Reading the interface between a minibinder and an archaemetzincin

The target, an archaemetzincin-family zinc metalloprotease from Desulfovermiculus: MQAKILVTSLCTPPPSSLEPVRLAVSQAFGSPATTAPLLQDIEFAYHFSRNQYHSTSILSALDQAAARDWLKILALADVDLFIPILTHVFGEAQMGGRAAMISTYRLGDGLPDSKAGSIFEQRVTKEALHELGHTFYLKHCPDPACIMHYCRSLKDVDHKSQSFCRYCRILMDEEIARLLADDS

The starting binder, 65 residues long: QRFYDLERQIEILRDQIKKFRNGEFFAYQGEEEELTNEEILEKMEKLLEKLEKEYEELMREEARR

Backbone model:
Amino acid sequence: MQAKILVTSLCTPPPSSLEPVRLAVSQAFGSPATTAPLLQDIEFAYHFSRNQYHSTSILSALDQAAARDWLKILALADVDLFIPILTHVFGEAQMGGRAAMISTYRLGDGLPDSKAGSIFEQRVTKEALHELGHTFYLKHCPDPACIMHYCRSLKDVDHKSQSFCRYCRILMDEEIARLLADDS
Amino acid sequence: QRFYDLERQIEILRDQIKKFRNGEFFAYQGEEEELTNEEILEKMEKLLEKLEKEYEELMREEARR
């Protein structure tokens, strides 16, 4: 069975970024990526005092809701995300798990043309690939051009590439091979 | 409401701490300094202690009224 990656939207209507992200995921991971709905809503993760959504709870719900034959799940949201010890996150992933997600809520910051420009779409794609990489056990990479580099600002995101460095790609390809061997 | 959100955050932290101690980690990207797994666990434990104390104070205030 060939590995399949689900790319899903948590917003209605789905964002225009969904198809470009699906394509980039297919290309980057060498696995077919499909768009399909999964969760009907994420209001269970809303925290009123923060006006934010708890990303870890959403990841758990994605993993529980997805059919077992999905290798990985990547979700796009348009709401602000948090983890309790942080003020916000651009995205979160289960390290070596099935689920990753990103939020577009802050990715348009500093852009004159709103959330429809080329820079915005590149940021969305970069964050999506970054978080999905964590699901294959990839840690943060010290190479500032590698997609797995930890970025503290959108400026840093804009400066890195959409590519995994050679070392991260080798590690990722090994994990994909392990996951495809006999368990699928 | 604050009381409800406090209970939910406590439950979230207890579950996340248990997962971290069992080797089930999360990773993230944001605008703050990158934390090691050890630093994440420490911060979650400190925050949990703070929130549990806050919760106990609210329960005492509720009981007096």

The binder lays a short strand along target Phe90 to Ala93, putting its residue 29 near target Glu127, His130 and Glu131. The following binder loop runs past target Tyr150 and Arg152. The binder's first helix faces target His47, His54 and Thr56, and both its helices reach the target loop carrying Pro84 and Ile85.

Every structure and binding effect here is computed, and none is measured. Each mutant is built on the best design so far, called the reference, and compared with it.

1. Following Leu47Asn, the target is predicted to be bound less well than by the reference. Binder Leu47 rests against target Pro84, whereas Asn hydrogen-bonds to that proline's backbone, and binder Ile12 loses its own contact with Pro84. The new bond probably cannot make up for the lost nonpolar packing, so Leu stays.

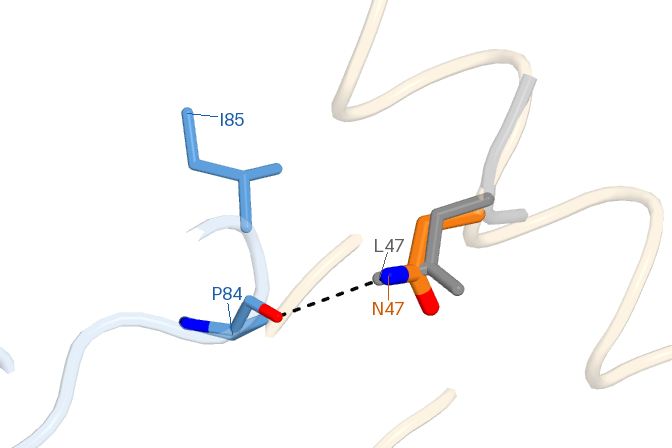
Leu47Asn beside target Pro84 and Ile85, with the old side chain gray, the new one orange and target residues blue. Throughout, dashed lines are the polar contacts of just the one model drawn; the text counts only contacts that most of the models share.

2. Introduced together, Arg8Gln and Gly30Ser have essentially no effect on predicted binding. Gln8 still touches target His47 but gives up arginine's hydrogen bonds to it and to the Phe44 and Tyr46 backbones. Ser30 keeps the backbone bond to target Tyr150 and adds contacts with His88 and Val89. The edits could be individually harmless or could cancel, and neither is kept.

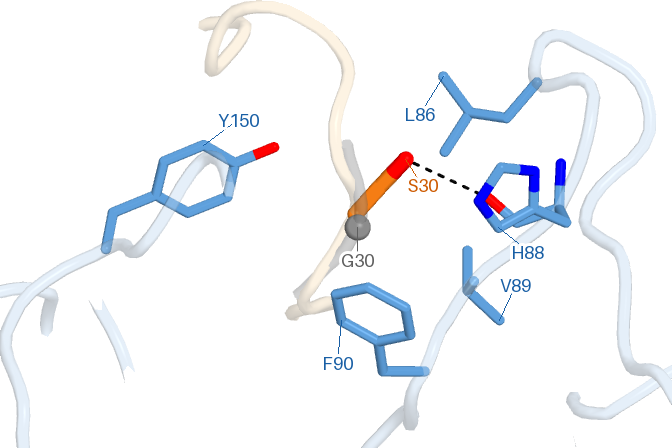
Gly30Ser among target His88, Val89 and Tyr150.

3. Carrying Gly30Asp and Glu33Trp, the binder is predicted to be much weaker than the reference. Asp30 puts a charge against nonpolar target Leu86, and Trp33 forfeits the salt bridge to target Arg152. Binder Tyr28 also loses target His140 and Tyr150, suggesting a disturbance beyond the loop itself. Either edit could be responsible, and both are dropped.

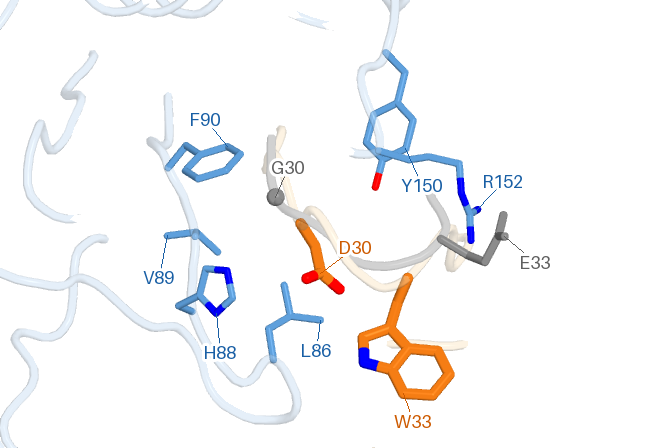
Gly30Asp and Glu33Trp near target Leu86, Tyr150 and Arg152.

4. After Gln16Met and Gln29Asp, the target is expected to be bound about as well as before. Met16 trades a hydrogen bond to target Thr56 for broader packing across His54, Ile83 and Pro84. Asp29 keeps the strand pairing and hydrogen-bonds to target His130, His134 and His140, but loses Glu127 and sits near the like charge of Glu131. Gains and losses may balance, and the reference stands.

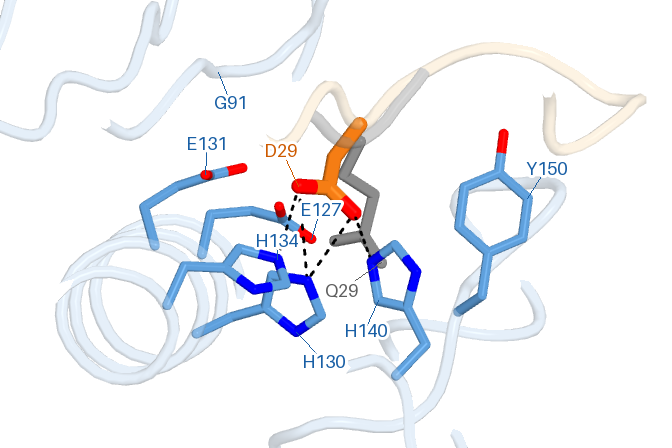
Gln29Asp facing target His130, Glu131, His134 and His140.

5. On its own, Gln29Lys impairs predicted binding. Binder Gln29 pairs its backbone with target Phe90 and Gly91 and hydrogen-bonds to Glu127, Glu131 and Cys151. Lys loses all of those bonds and only grazes target Tyr150 and Cys151. The nearby glutamates might seem to invite a positive charge, but lysine's long chain apparently fits poorly, and it is discarded.

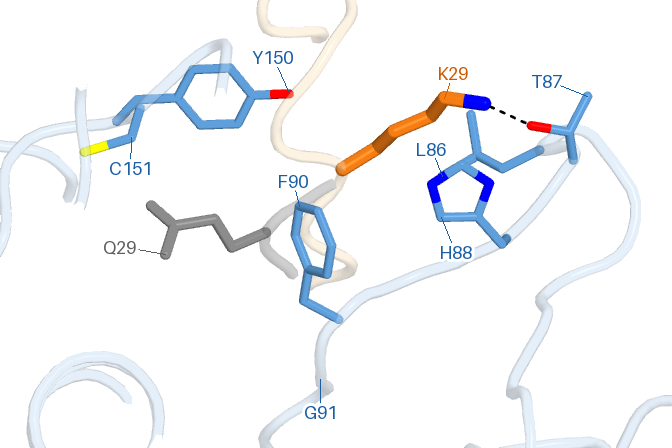
Gln29Lys near target Phe90, Gly91, Tyr150 and Cys151.

6. With Ala27Gly and Gln29His, the binder is predicted to be stronger than the reference. Gly27 retains the backbone pairing with target Ala93 while giving up alanine's contact with His134. His29 preserves glutamine's hydrogen bonds and adds packing on target Phe90 and Tyr150. A polar ring plausibly suits a pocket with both acidic and aromatic walls, though neither edit is tested alone. Both enter the new reference.

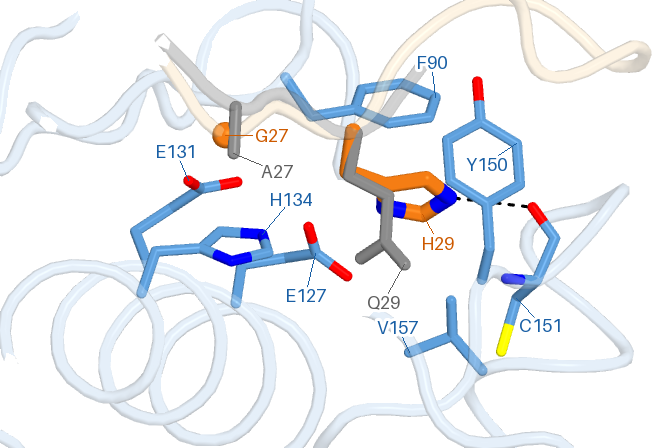
Gln29His and Ala27Gly with target Phe90, Glu127, His134 and Tyr150.

7. Following Arg8Ala and Lys19Val, the target is predicted to be bound more weakly. Ala8 loses the hydrogen bond to the target's Tyr46 backbone and hardly reaches His47. Val19 has no lasting target contact, whereas Lys19 touches Thr56 and hydrogen-bonds to Ser60. Shortening either side chain could account for the result, and neither edit is retained.

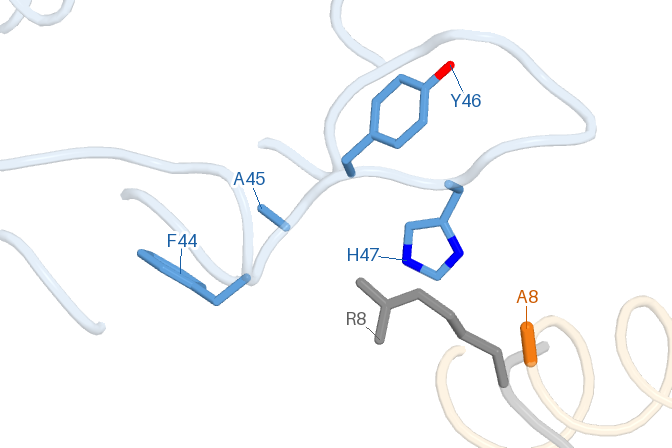
Arg8Ala opposite target Phe44, Tyr46 and His47.

8. Introducing Glu34Tyr leaves modelled binding about the same. Tyr lies against target His140 and Tyr150, as Glu does, but lacks the hydrogen bond to His140. That bond seems dispensable, or is offset by new ones from binder Glu31 and Glu32 to target His88 and Thr87. Glu34 stays.

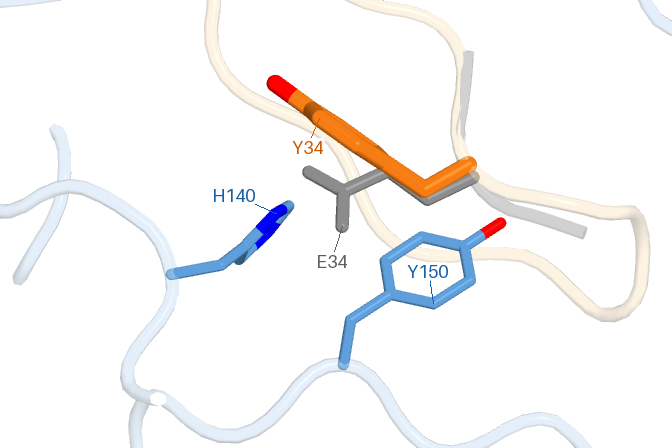
Glu34Tyr against target His140 and Tyr150.

9. Carrying Gln16Lys, the binder is expected to be weaker than the reference. Lys keeps target Thr56 and gains a salt bridge to Glu92, but abandons glutamine's contacts with His54 and Pro84. Binder Ile12 also loses Pro84, and binder Lys19 loses Thr56 and Ser60. The ion pair is probably worth less than the contacts it displaces, so the edit is dropped.

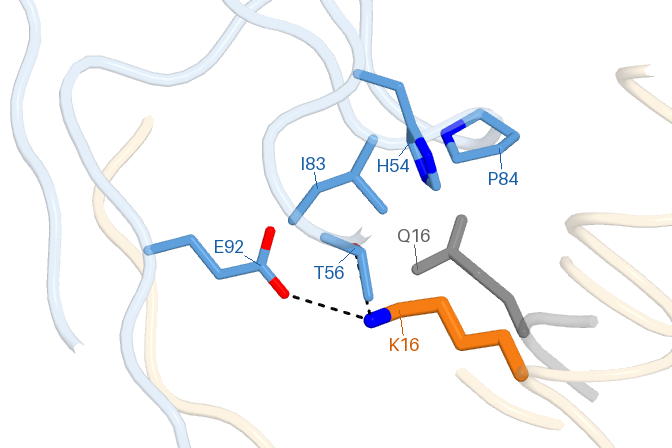
Gln16Lys near target His54, Thr56, Pro84 and Glu92.

10. After Leu13Met and His29Lys, the target is predicted to be bound far less well. Met13 touches target Pro84 just as Leu does. Lys29 keeps the strand pairing this time, yet again lacks the hydrogen bonds to target Glu127 and Glu131. Mutant 5 makes lysine the likelier cause, although methionine may contribute. Neither is kept.

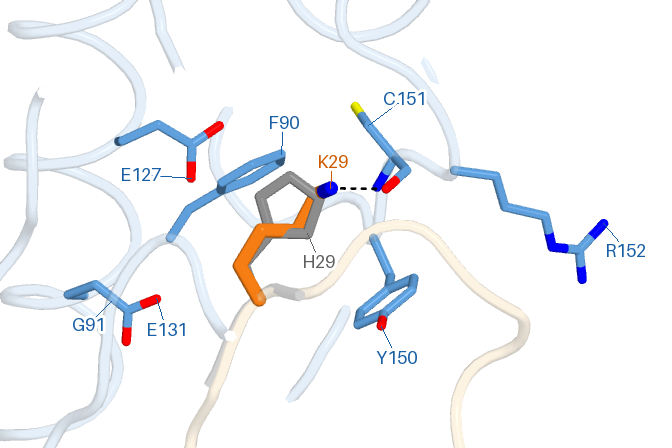
His29Lys among target Phe90, Glu127, Glu131 and Tyr150.

11. In this binder, Glu31Leu makes little difference to predicted binding. In the reference, Glu31 only brushes target His88 and Tyr150. Leu settles against target Phe90 and Ser153, with a backbone bond to Arg152, while binder Gln16 and Lys19 lose hydrogen bonds elsewhere. The added contact brings no net benefit, and the reference stands.

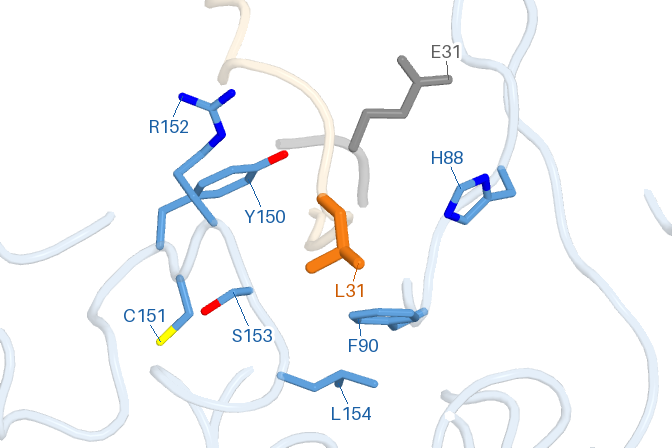
Glu31Leu near target Phe90, Arg152 and Ser153.

12. With Arg8Gln alone, the binder is predicted to be about as strong as the reference. Gln exchanges the hydrogen bond to the target's Tyr46 backbone for contact with His47. As mutant 2 suggested, arginine's charge seems unnecessary, at least when the replacement can reach that histidine. Arg8 remains.

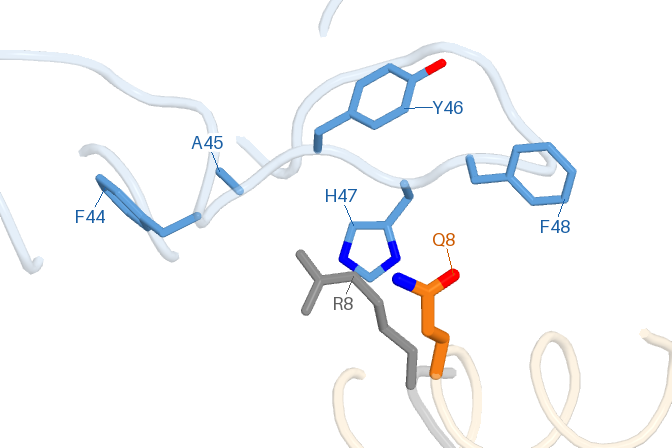
Arg8Gln beside target Tyr46 and His47.

13. Following Tyr28Phe, the target is expected to be bound less well. Only a hydroxyl is removed, but the residue loses target Leu86, Tyr150 and its backbone bond to His140, keeping Ile83 and picking up Glu92. The hydroxyl may help position the ring, though the contacts show no bond from it to the target. Tyr stays.

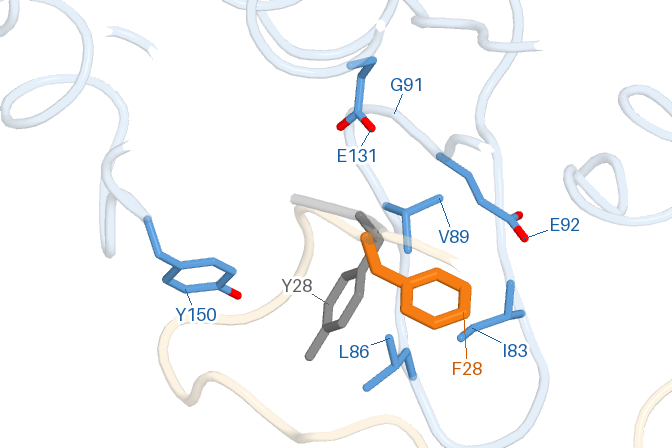
Tyr28Phe among target Ile83, Leu86, Glu92 and Tyr150.

14. Introduced together, Arg8Thr and Glu34Met severely impair predicted binding. Thr8, like Ala8, loses the target's Tyr46 backbone and scarcely meets His47. Met34 still lies on target His140 and Tyr150 without the hydrogen bond, much as the tolerated Tyr34 does. Binder Lys19 also loses its contacts. A short residue 8 is a reasonable suspect, but the contacts do not explain so large a drop. Both edits are discarded.

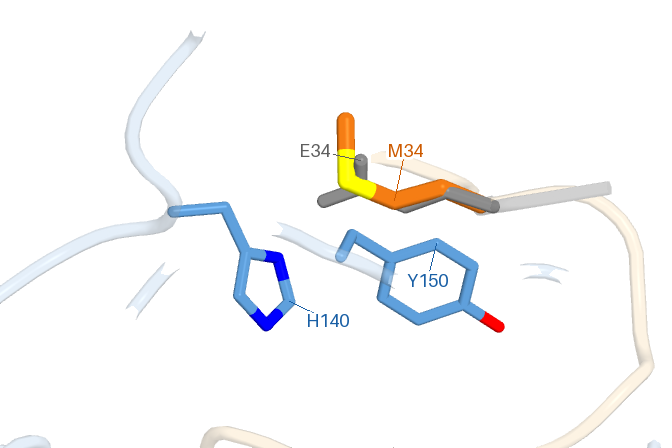
Glu34Met against target His140 and Tyr150.

15. Carrying Ile12Trp, the binder is predicted to be stronger than the reference. Ile touches target His54 and Pro84, while Trp extends the packing to Thr56 and Ile83 and hydrogen-bonds to His54 and Thr56. It takes over those bonds from binder Gln16, and binder Asp5 gains contacts with target His47 to Ser49. A broad ring with a polar NH appears well matched to this mixed surface. This mutant becomes the reference.

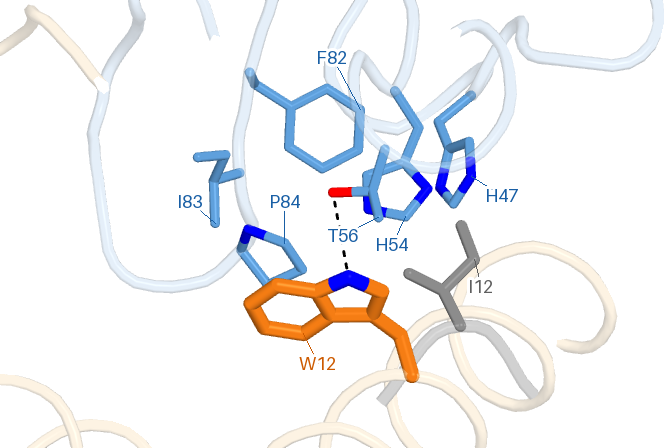
Ile12Trp against target His54, Thr56, Ile83 and Pro84.

16. After Gln9Met and Gln16Glu, the target is predicted to be bound about equally well. Met9 trades a hydrogen bond to target His47 for added packing on Phe82. Residue 16 now barely reaches target Thr56, whether Gln or Glu. New contacts with target Phe48 may offset hydrogen bonds lost by binder Arg8 and Trp12. Neither edit is carried forward.

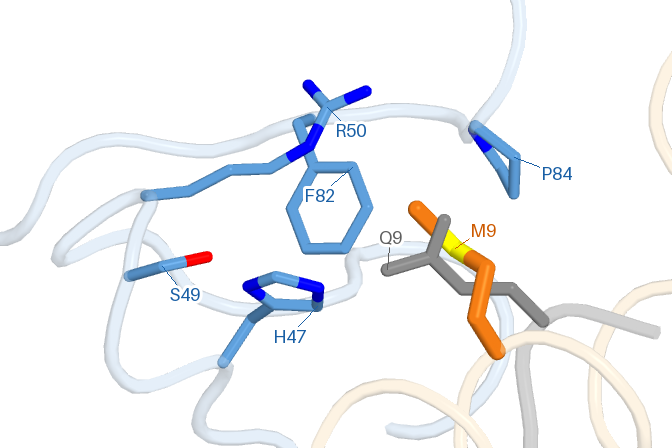
Gln9Met near target His47, Phe82 and Pro84.

The best design overall is mutant 15, which carries Ile12Trp, Ala27Gly and Gln29His. It is predicted to bind better than the starting binder, and its interface is modelled with confidence.

Its sequence: QRFYDLERQIEWLRDQIKKFRNGEFFGYHGEEEELTNEEILEKMEKLLEKLEKEYEELMREEARR

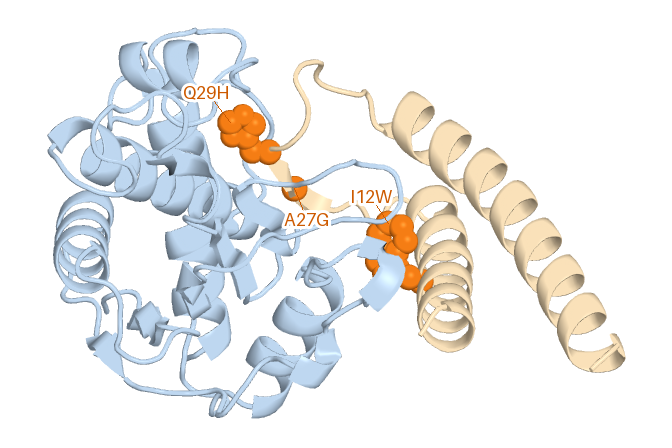
The final complex, with the target pale blue, the binder pale orange and the side chains that differ from the start as orange spheres.

For this target, the predictions favor a binder strand that pairs through positions 27 and 29 with target Ala93, Phe90 and Gly91. At 29 they favor a polar side chain that hydrogen-bonds within the pocket, with His, alongside Gly27, faring best. At 28 they prefer Tyr to Phe, lying against target Leu86 and Tyr150.

On the helices, they favor Trp12 spanning target His54, Thr56, Ile83 and Pro84, and nonpolar Leu47 against Pro84. Binder Ile40, Lys43 and Met44 cover target Ile85, though none is varied here. Position 8 appears to need the reach of Arg or Gln, while the binder's loop tolerates Leu31 or Tyr34 without gain.

The predictions argue against Lys at 16 or 29 and Asn at 47. Less certainly, because these come only from paired edits, they also disfavor Arg8Ala with Lys19Val, Arg8Thr with Glu34Met, and Gly30Asp with Glu33Trp.